Interviewer: The target is small ribosomal subunit protein uS19 from Sulfurihydrogenibium sp.: MGYKGKWNERNKNPYVNEKILKKIIKMNETGERKIIKVWDRSCTITQEMVGHTIAVYNGQKFIPVYIQPEMVGHKLGEFSLTRTFRGHPDKSAKVVKKK

The starting nanobody, numbered sequentially, is: QVQLVESGGGLVQAGGSLRLSCAVSGRTSNINWVGWFRQAPGKEREFVATIYWSADVALYADSVKGRFTISRDTAKNMVFLQMNSLKIEDTALYYCAVKELGYRRYVPRPENYDYWGQGTQVTVSS

The two are predicted to dock like this:
Amino acid sequence: MGYKGKWNERNKNPYVNEKILKKIIKMNETGERKIIKVWDRSCTITQEMVGHTIAVYNGQKFIPVYIQPEMVGHKLGEFSLTRTFRGHPDKSAKVVKKK
Amino acid sequence: QVQLVESGGGLVQAGGSLRLSCAVSGRTSNINWVGWFRQAPGKEREFVATIYWSADVALYADSVKGRFTISRDTAKNMVFLQMNSLKIEDTALYYCAVKELGYRRYVPRPENYDYWGQGTQVTVSS
Repeated sequence: MGYKGKWNERNKNPYVNEKILKKIIKMNETGERKIIKVWDRSCTITQEMVGHTIAVYNGQKFIPVYIQPEMVGHKLGEFSLTRTFRGHPDKSAKVVKKK
Repeated sequence: QVQLVESGGGLVQAGGSLRLSCAVSGRTSNINWVGWFRQAPGKEREFVATIYWSADVALYADSVKGRFTISRDTAKNMVFLQMNSLKIEDTALYYCAVKELGYRRYVPRPENYDYWGQGTQVTVSS
């Protein structure tokens, strides 16, 4: 069932931000593990992003999100909590507190 | 487990165009990237273009940017390389290759691709 299960069933052409993906690929080539800041909450998480920490904007600040394999196919914004008490992320090591 | 068949190569004059096709068959459920590489006589195999299978995101070698376009049809398991404004330097054997999902992350490099086609010859004449 690989990484194509949920991703492919919901969205045959998921949106992936080319600039983000290219930056991740460059870091993978060099072995660099810098945290990158992204505003694009609608970008789909790809396998190449696994093992990186991406700081995703939530409308006020950048929330660091460590990308786990089970997050592939989800949107970055799903793991960057807004200011409301919306509960918890499905499957991520999200920032637990906003203070 | 994955079979690749290239087609569309041939002889073309400089400034002309060709469209290469790659049919992907076998176990296609784990495809991550599908790319084109080329090898001229006496040279190492080099990256040309690659496309992310699950989304329409493409990467190109600097030498082909603006002239070549990679595309895919996931329903038919096909990948295409539209080559425009061809130069004599583009003469090479062109290979289609598949990188499966896994730990190999350096998509512009031949050693990170798991399956290879037999190649199709592109010859550009002056």

Designer: All structures and binding outcomes here are computed predictions, not measurements.

Interviewer: What does G102S do in the binder's CDR3?

Designer: Predicted binding is essentially unchanged, so glycine stays. Both residues hydrogen-bond to target Q47 through their backbone, which needs no side chain.

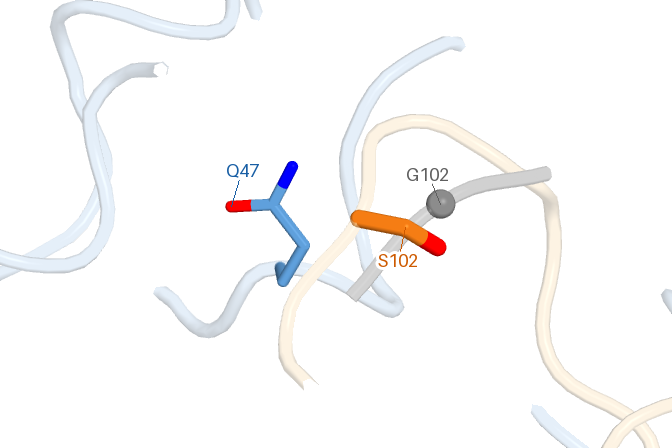
G102S beside target Q47, with the old side chain gray, the new one orange and target residues blue. Only one of the repeated predictions is pictured each time, with dashes for its possible hydrogen bonds; the text goes by what most predictions agree on, which may be fewer bonds.

Interviewer: And Y52V in CDR2?

Designer: It is expected to hurt. Tyrosine rests against target W7 and T46, while the valine variant cannot be placed reliably. Valine may be too short to fill that space.

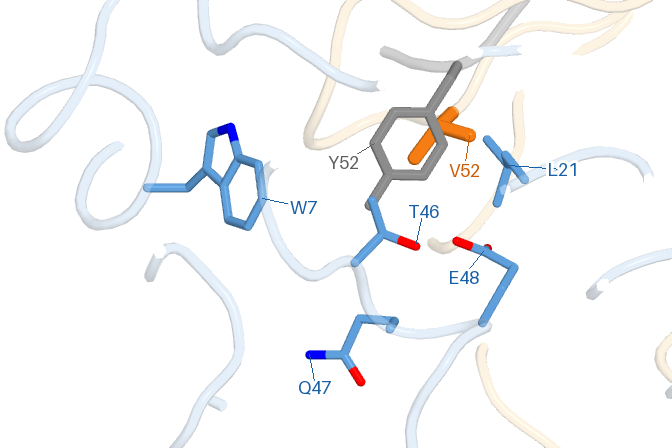
Y52V with target W7, L21, T46 and E48.

Interviewer: What about R105G/Y106G in CDR3?

Designer: Predicted binding is weaker. The original residues both hydrogen-bond to target N28, and the tyrosine also touches target E29. The glycines leave no dependable binding geometry, perhaps through lost contacts or a floppier loop.

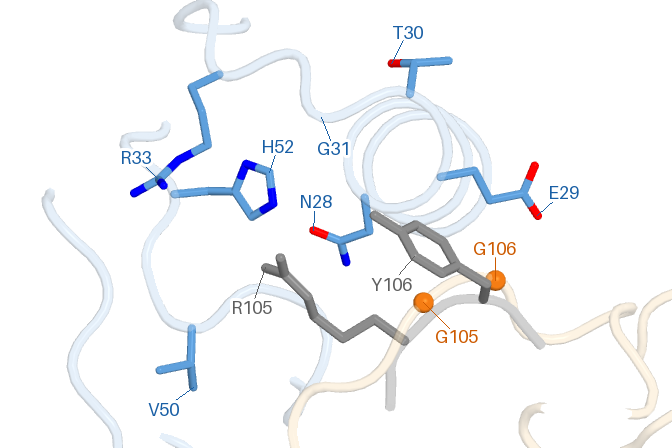
R105G/Y106G near target N28, E29 and R33.

Interviewer: How does W53Y/G102A fare, across CDR2 and CDR3?

Designer: Predicted binding is reduced. Binder W53 has no consistent target contact, while G102 bonds to target Q47. The variant's placement is uncertain, and either mutation could be responsible.

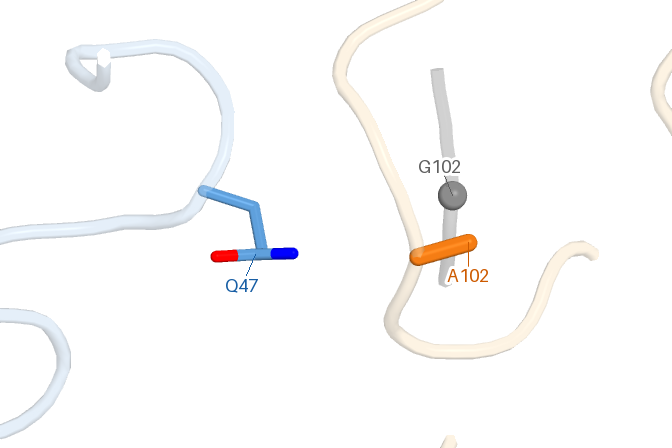
G102A beside target Q47.

Interviewer: What happens with R105N?

Designer: It makes little predicted difference, so the starting design stands. Asparagine loses arginine's hydrogen bond to target N28 but touches N28 and E48, and removes a positive charge near target R33. Those effects may cancel.

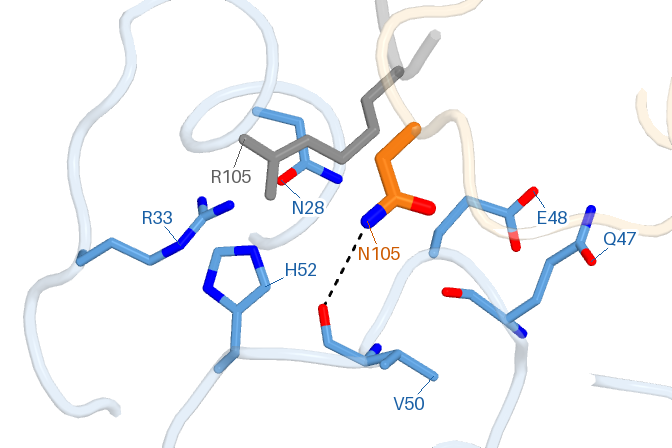
R105N among target N28, R33 and E48.

Interviewer: And Y106K, next door?

Designer: Predicted binding is improved, making this the best design so far. Lysine gives up tyrosine's bond to the target N28 backbone but still lies against N28 and E29. Binder R109 gains a salt bridge with target E29, so the benefit may be indirect.

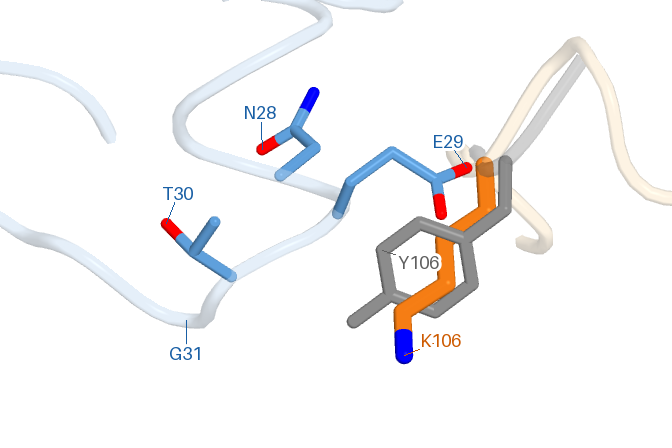
Y106K beside target N28 and E29.

Interviewer: On that background, what does S54I/P108M do?

Designer: The pair is expected to help and is carried forward. In CDR2, serine only grazes target N13 and P14, whereas isoleucine settles against the rings of target W7 and P14. In CDR3, methionine keeps proline's contact with target E29 and adds a backbone hydrogen bond, possibly using the amide hydrogen proline lacks. Binder Y52 also gains a bond to target E48. Neither mutation can be credited separately.

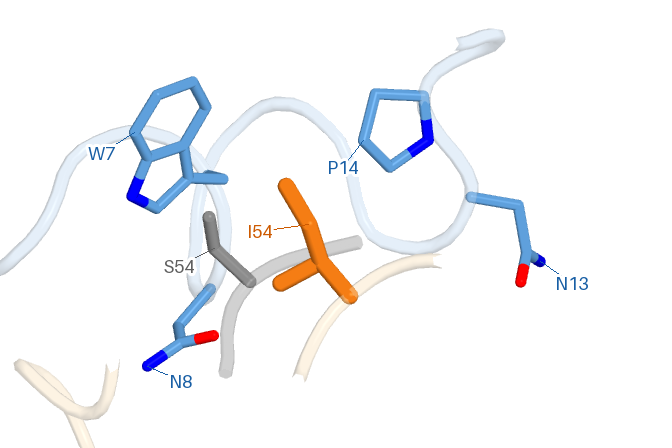
S54I with target W7, N13 and P14.

Interviewer: What about A55L/N112D?

Designer: Predicted binding is weaker. In CDR2, leucine extends alanine's contact with target V16 to W7 and P14, but binder Y52 loses its bond to target E48. In CDR3, an asparagine with no consistent contact becomes a negative charge near target E29. Crowding or repulsion could contribute.

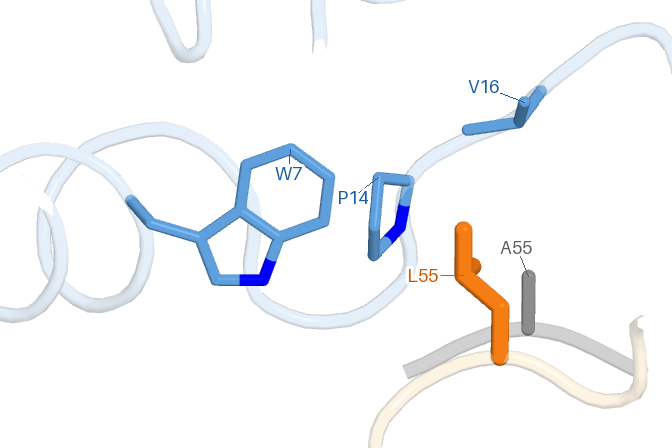
A55L with target W7, P14 and V16.

Interviewer: How does I54V/V57W fare in CDR2?

Designer: Predicted binding is greatly reduced. Position 54 still touches target W7 and P14, but tryptophan trades target E18 and K22 for V16, retaining L21. Binder Y52 loses its contact with target L21 and its bond to E48, suggesting that the bulky ring disturbs its neighbours.

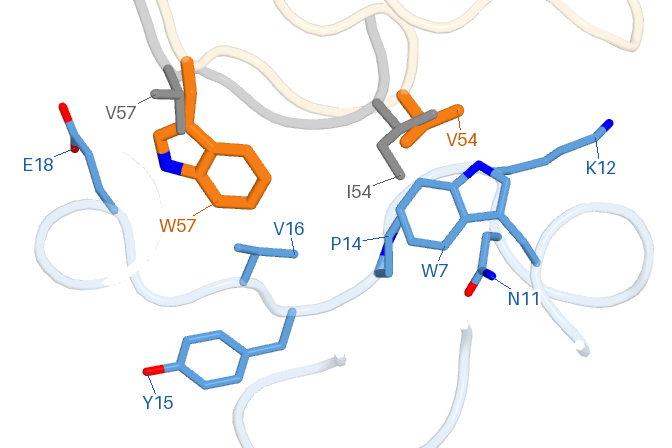
I54V/V57W near target W7, P14, V16 and E18.

Interviewer: And W33N/G102S, which reaches into CDR1?

Designer: It is expected to hurt badly. Binder W33 lies against target I25 and hydrogen-bonds to E48, and the variant has no trustworthy placement. G102S was neutral earlier, so I suspect the loss of tryptophan, which combines a broad nonpolar face with a hydrogen-bond donor.

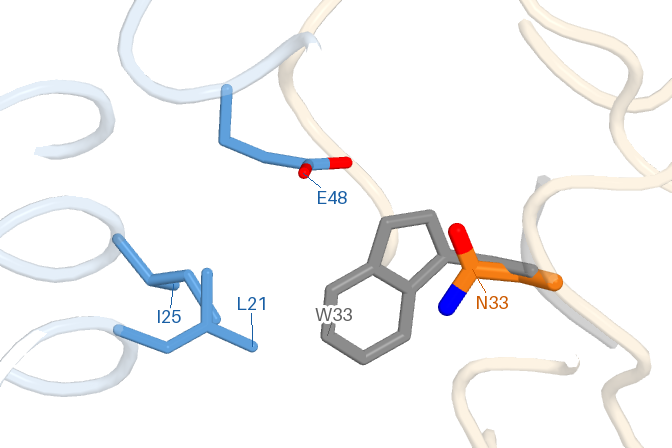
W33N with target L21, I25 and E48.

Interviewer: What does R105L do?

Designer: Predicted binding is about the same, and arginine stays. Leucine keeps contact with target N28 and adds Q47. Losing the bond to the target V50 backbone may be offset by removing the charge near target R33.

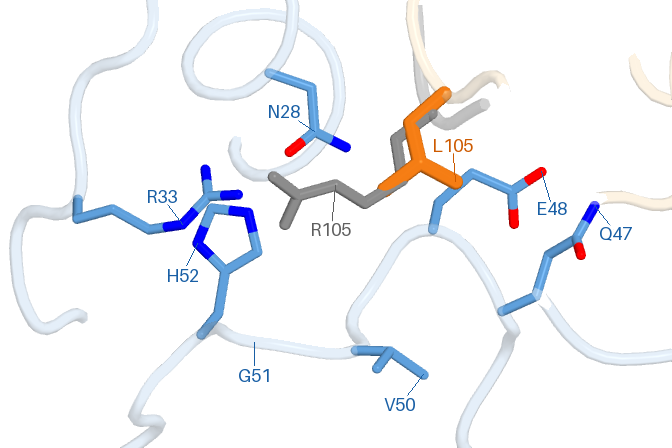
R105L among target N28, R33, Q47 and V50.

Interviewer: What about N112D alone?

Designer: Predicted binding is effectively unchanged, so it is not kept. Aspartate again brings a like charge near target E29, apparently at little cost. That points to A55L as the likelier problem in the earlier pair.

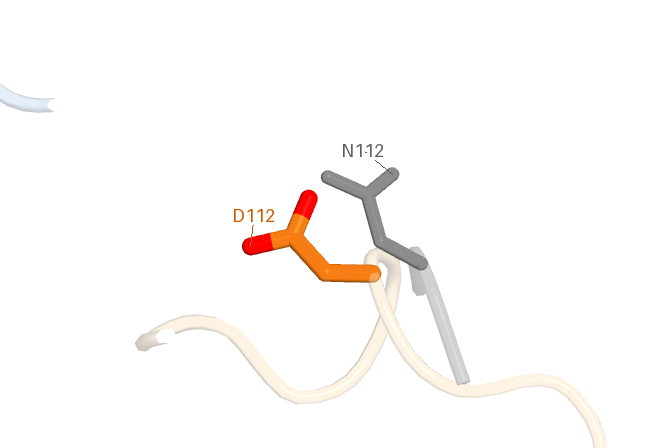
N112D, with no target residue close enough to draw.

Interviewer: And the conservative mutation V57L?

Designer: It is expected to hurt. Valine touches target E18, L21 and K22, while leucine loses K22. The shorter side chain seems to fit this helix better.

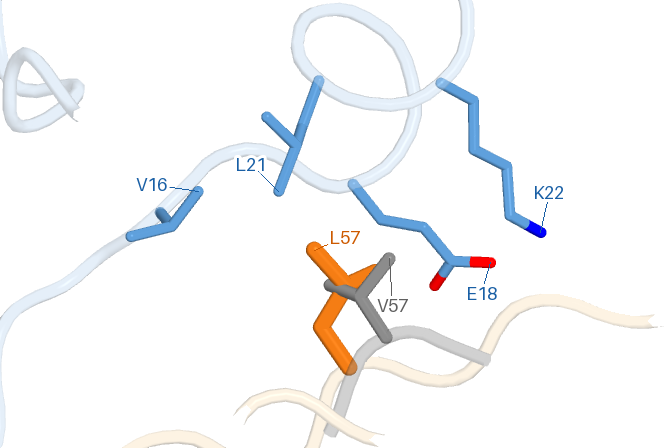
V57L beside target E18, L21 and K22.

Interviewer: How does N32S/A55L fare, across CDR1 and CDR2?

Designer: Predicted binding is much weaker. Asparagine hydrogen-bonds to target E48, which the shorter serine hardly reaches. Leucine touches target V16 as alanine does, but the binder shifts on the target. Both mutations may contribute.

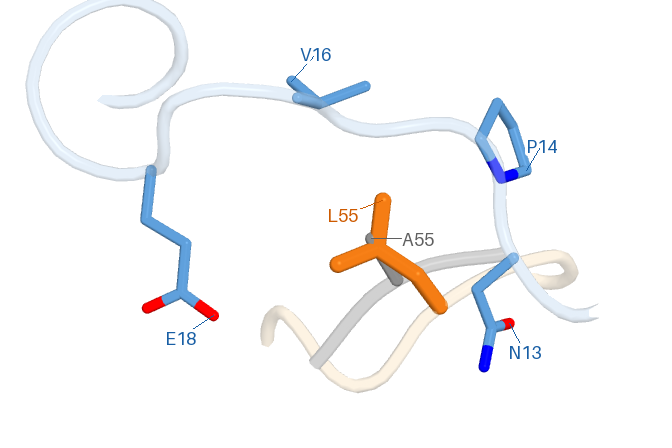
A55L near target P14, V16 and E18.

Interviewer: What happens with Y52F/I54S?

Designer: Predicted binding is stronger, and this becomes the best design so far. Phenylalanine keeps tyrosine's contacts with target L21 and T46 without the bond to E48. The restored serine holds isoleucine's contacts with target W7 and P14 and now hydrogen-bonds to W7 and N8. This step cannot separate their effects.

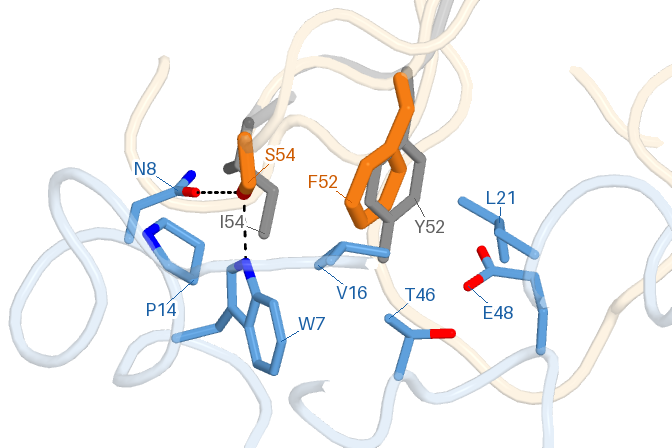
Y52F/I54S with target W7, N8, P14, L21 and T46.

Interviewer: What if F52Y alone puts the hydroxyl back?

Designer: Predicted binding is reduced, so phenylalanine itself matters on this background. Both rings touch target L21 and T46, but tyrosine makes no bond to E48 here, and binder R105 loses its bond to the target Q47 backbone. An unpartnered hydroxyl may be costly to bury.

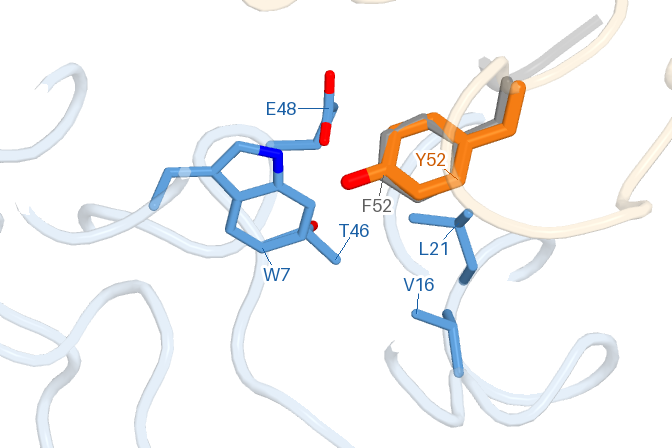
F52Y with target L21, T46 and E48.

Interviewer: How does R105L fare on the best design so far?

Designer: It is expected neither to help nor to hurt, and is not kept. Leucine touches only target N28, giving up E48, V50 and the backbone bonds with Q47 and V50. The contacts do not explain why this costs so little.

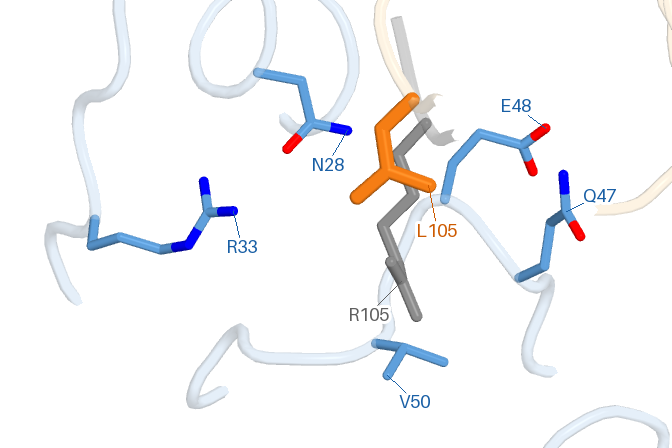
R105L near target N28, Q47, E48 and V50.

Interviewer: And F52Y/V57L?

Designer: Predicted binding is far weaker. The ring at 52 exchanges target L21 for W7, leucine loses target K22, and binder A55 parts from target V16. Each mutation was unfavorable separately, and together they appear to loosen CDR2's fit.

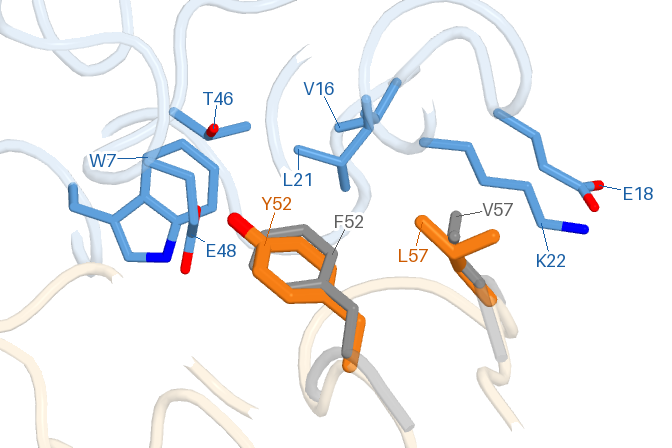
F52Y/V57L with target W7, V16, L21 and K22.

Interviewer: Which design is best overall?

Designer: The one carrying Y52F/Y106K/P108M. Its predicted binding is much stronger than the starting design's, with moderate confidence in the modelled interface: QVQLVESGGGLVQAGGSLRLSCAVSGRTSNINWVGWFRQAPGKEREFVATIFWSADVALYADSVKGRFTISRDTAKNMVFLQMNSLKIEDTALYYCAVKELGYRRKVMRPENYDYWGQGTQVTVSS

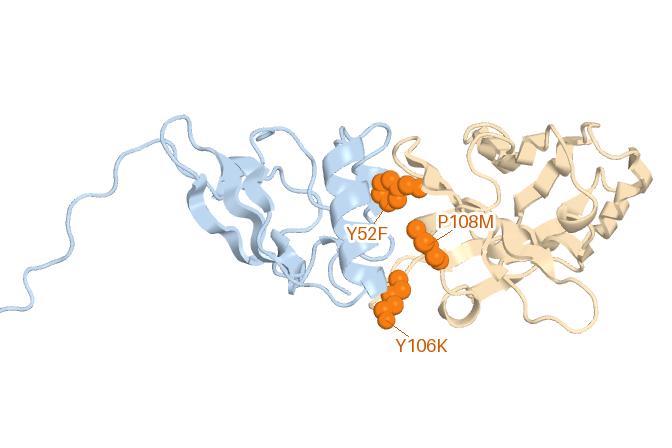
The whole complex, with the target pale blue, the binder pale orange and the Y52F/Y106K/P108M side chains as orange spheres.

Interviewer: What does this target want from a binder?

Designer: The predictions favor closely fitted nonpolar side chains around target V16, L21, K22 and I25: tryptophan at binder 33, phenylalanine at 52, alanine at 55 and valine at 57, alongside the untested L59. Around that patch, they favor hydrogen bonds from binder N32 and W33 to target E48, from binder S54 to target W7 and N8, and from the binder G102 backbone to target Q47.

Near target N28 and E29, they favor lysine at binder 106, with a backbone bond from M108 and a salt bridge from R109. Support for the choices at binder 32, 33, 54, 55 and 108 comes from paired mutations, so it is less direct. Binder 105 tolerates asparagine or leucine despite arginine's many contacts.

The predictions argue against shrinking binder 33 or 52, enlarging 55 or 57, restoring the hydroxyl at 52, or stripping both 105 and 106 to glycine.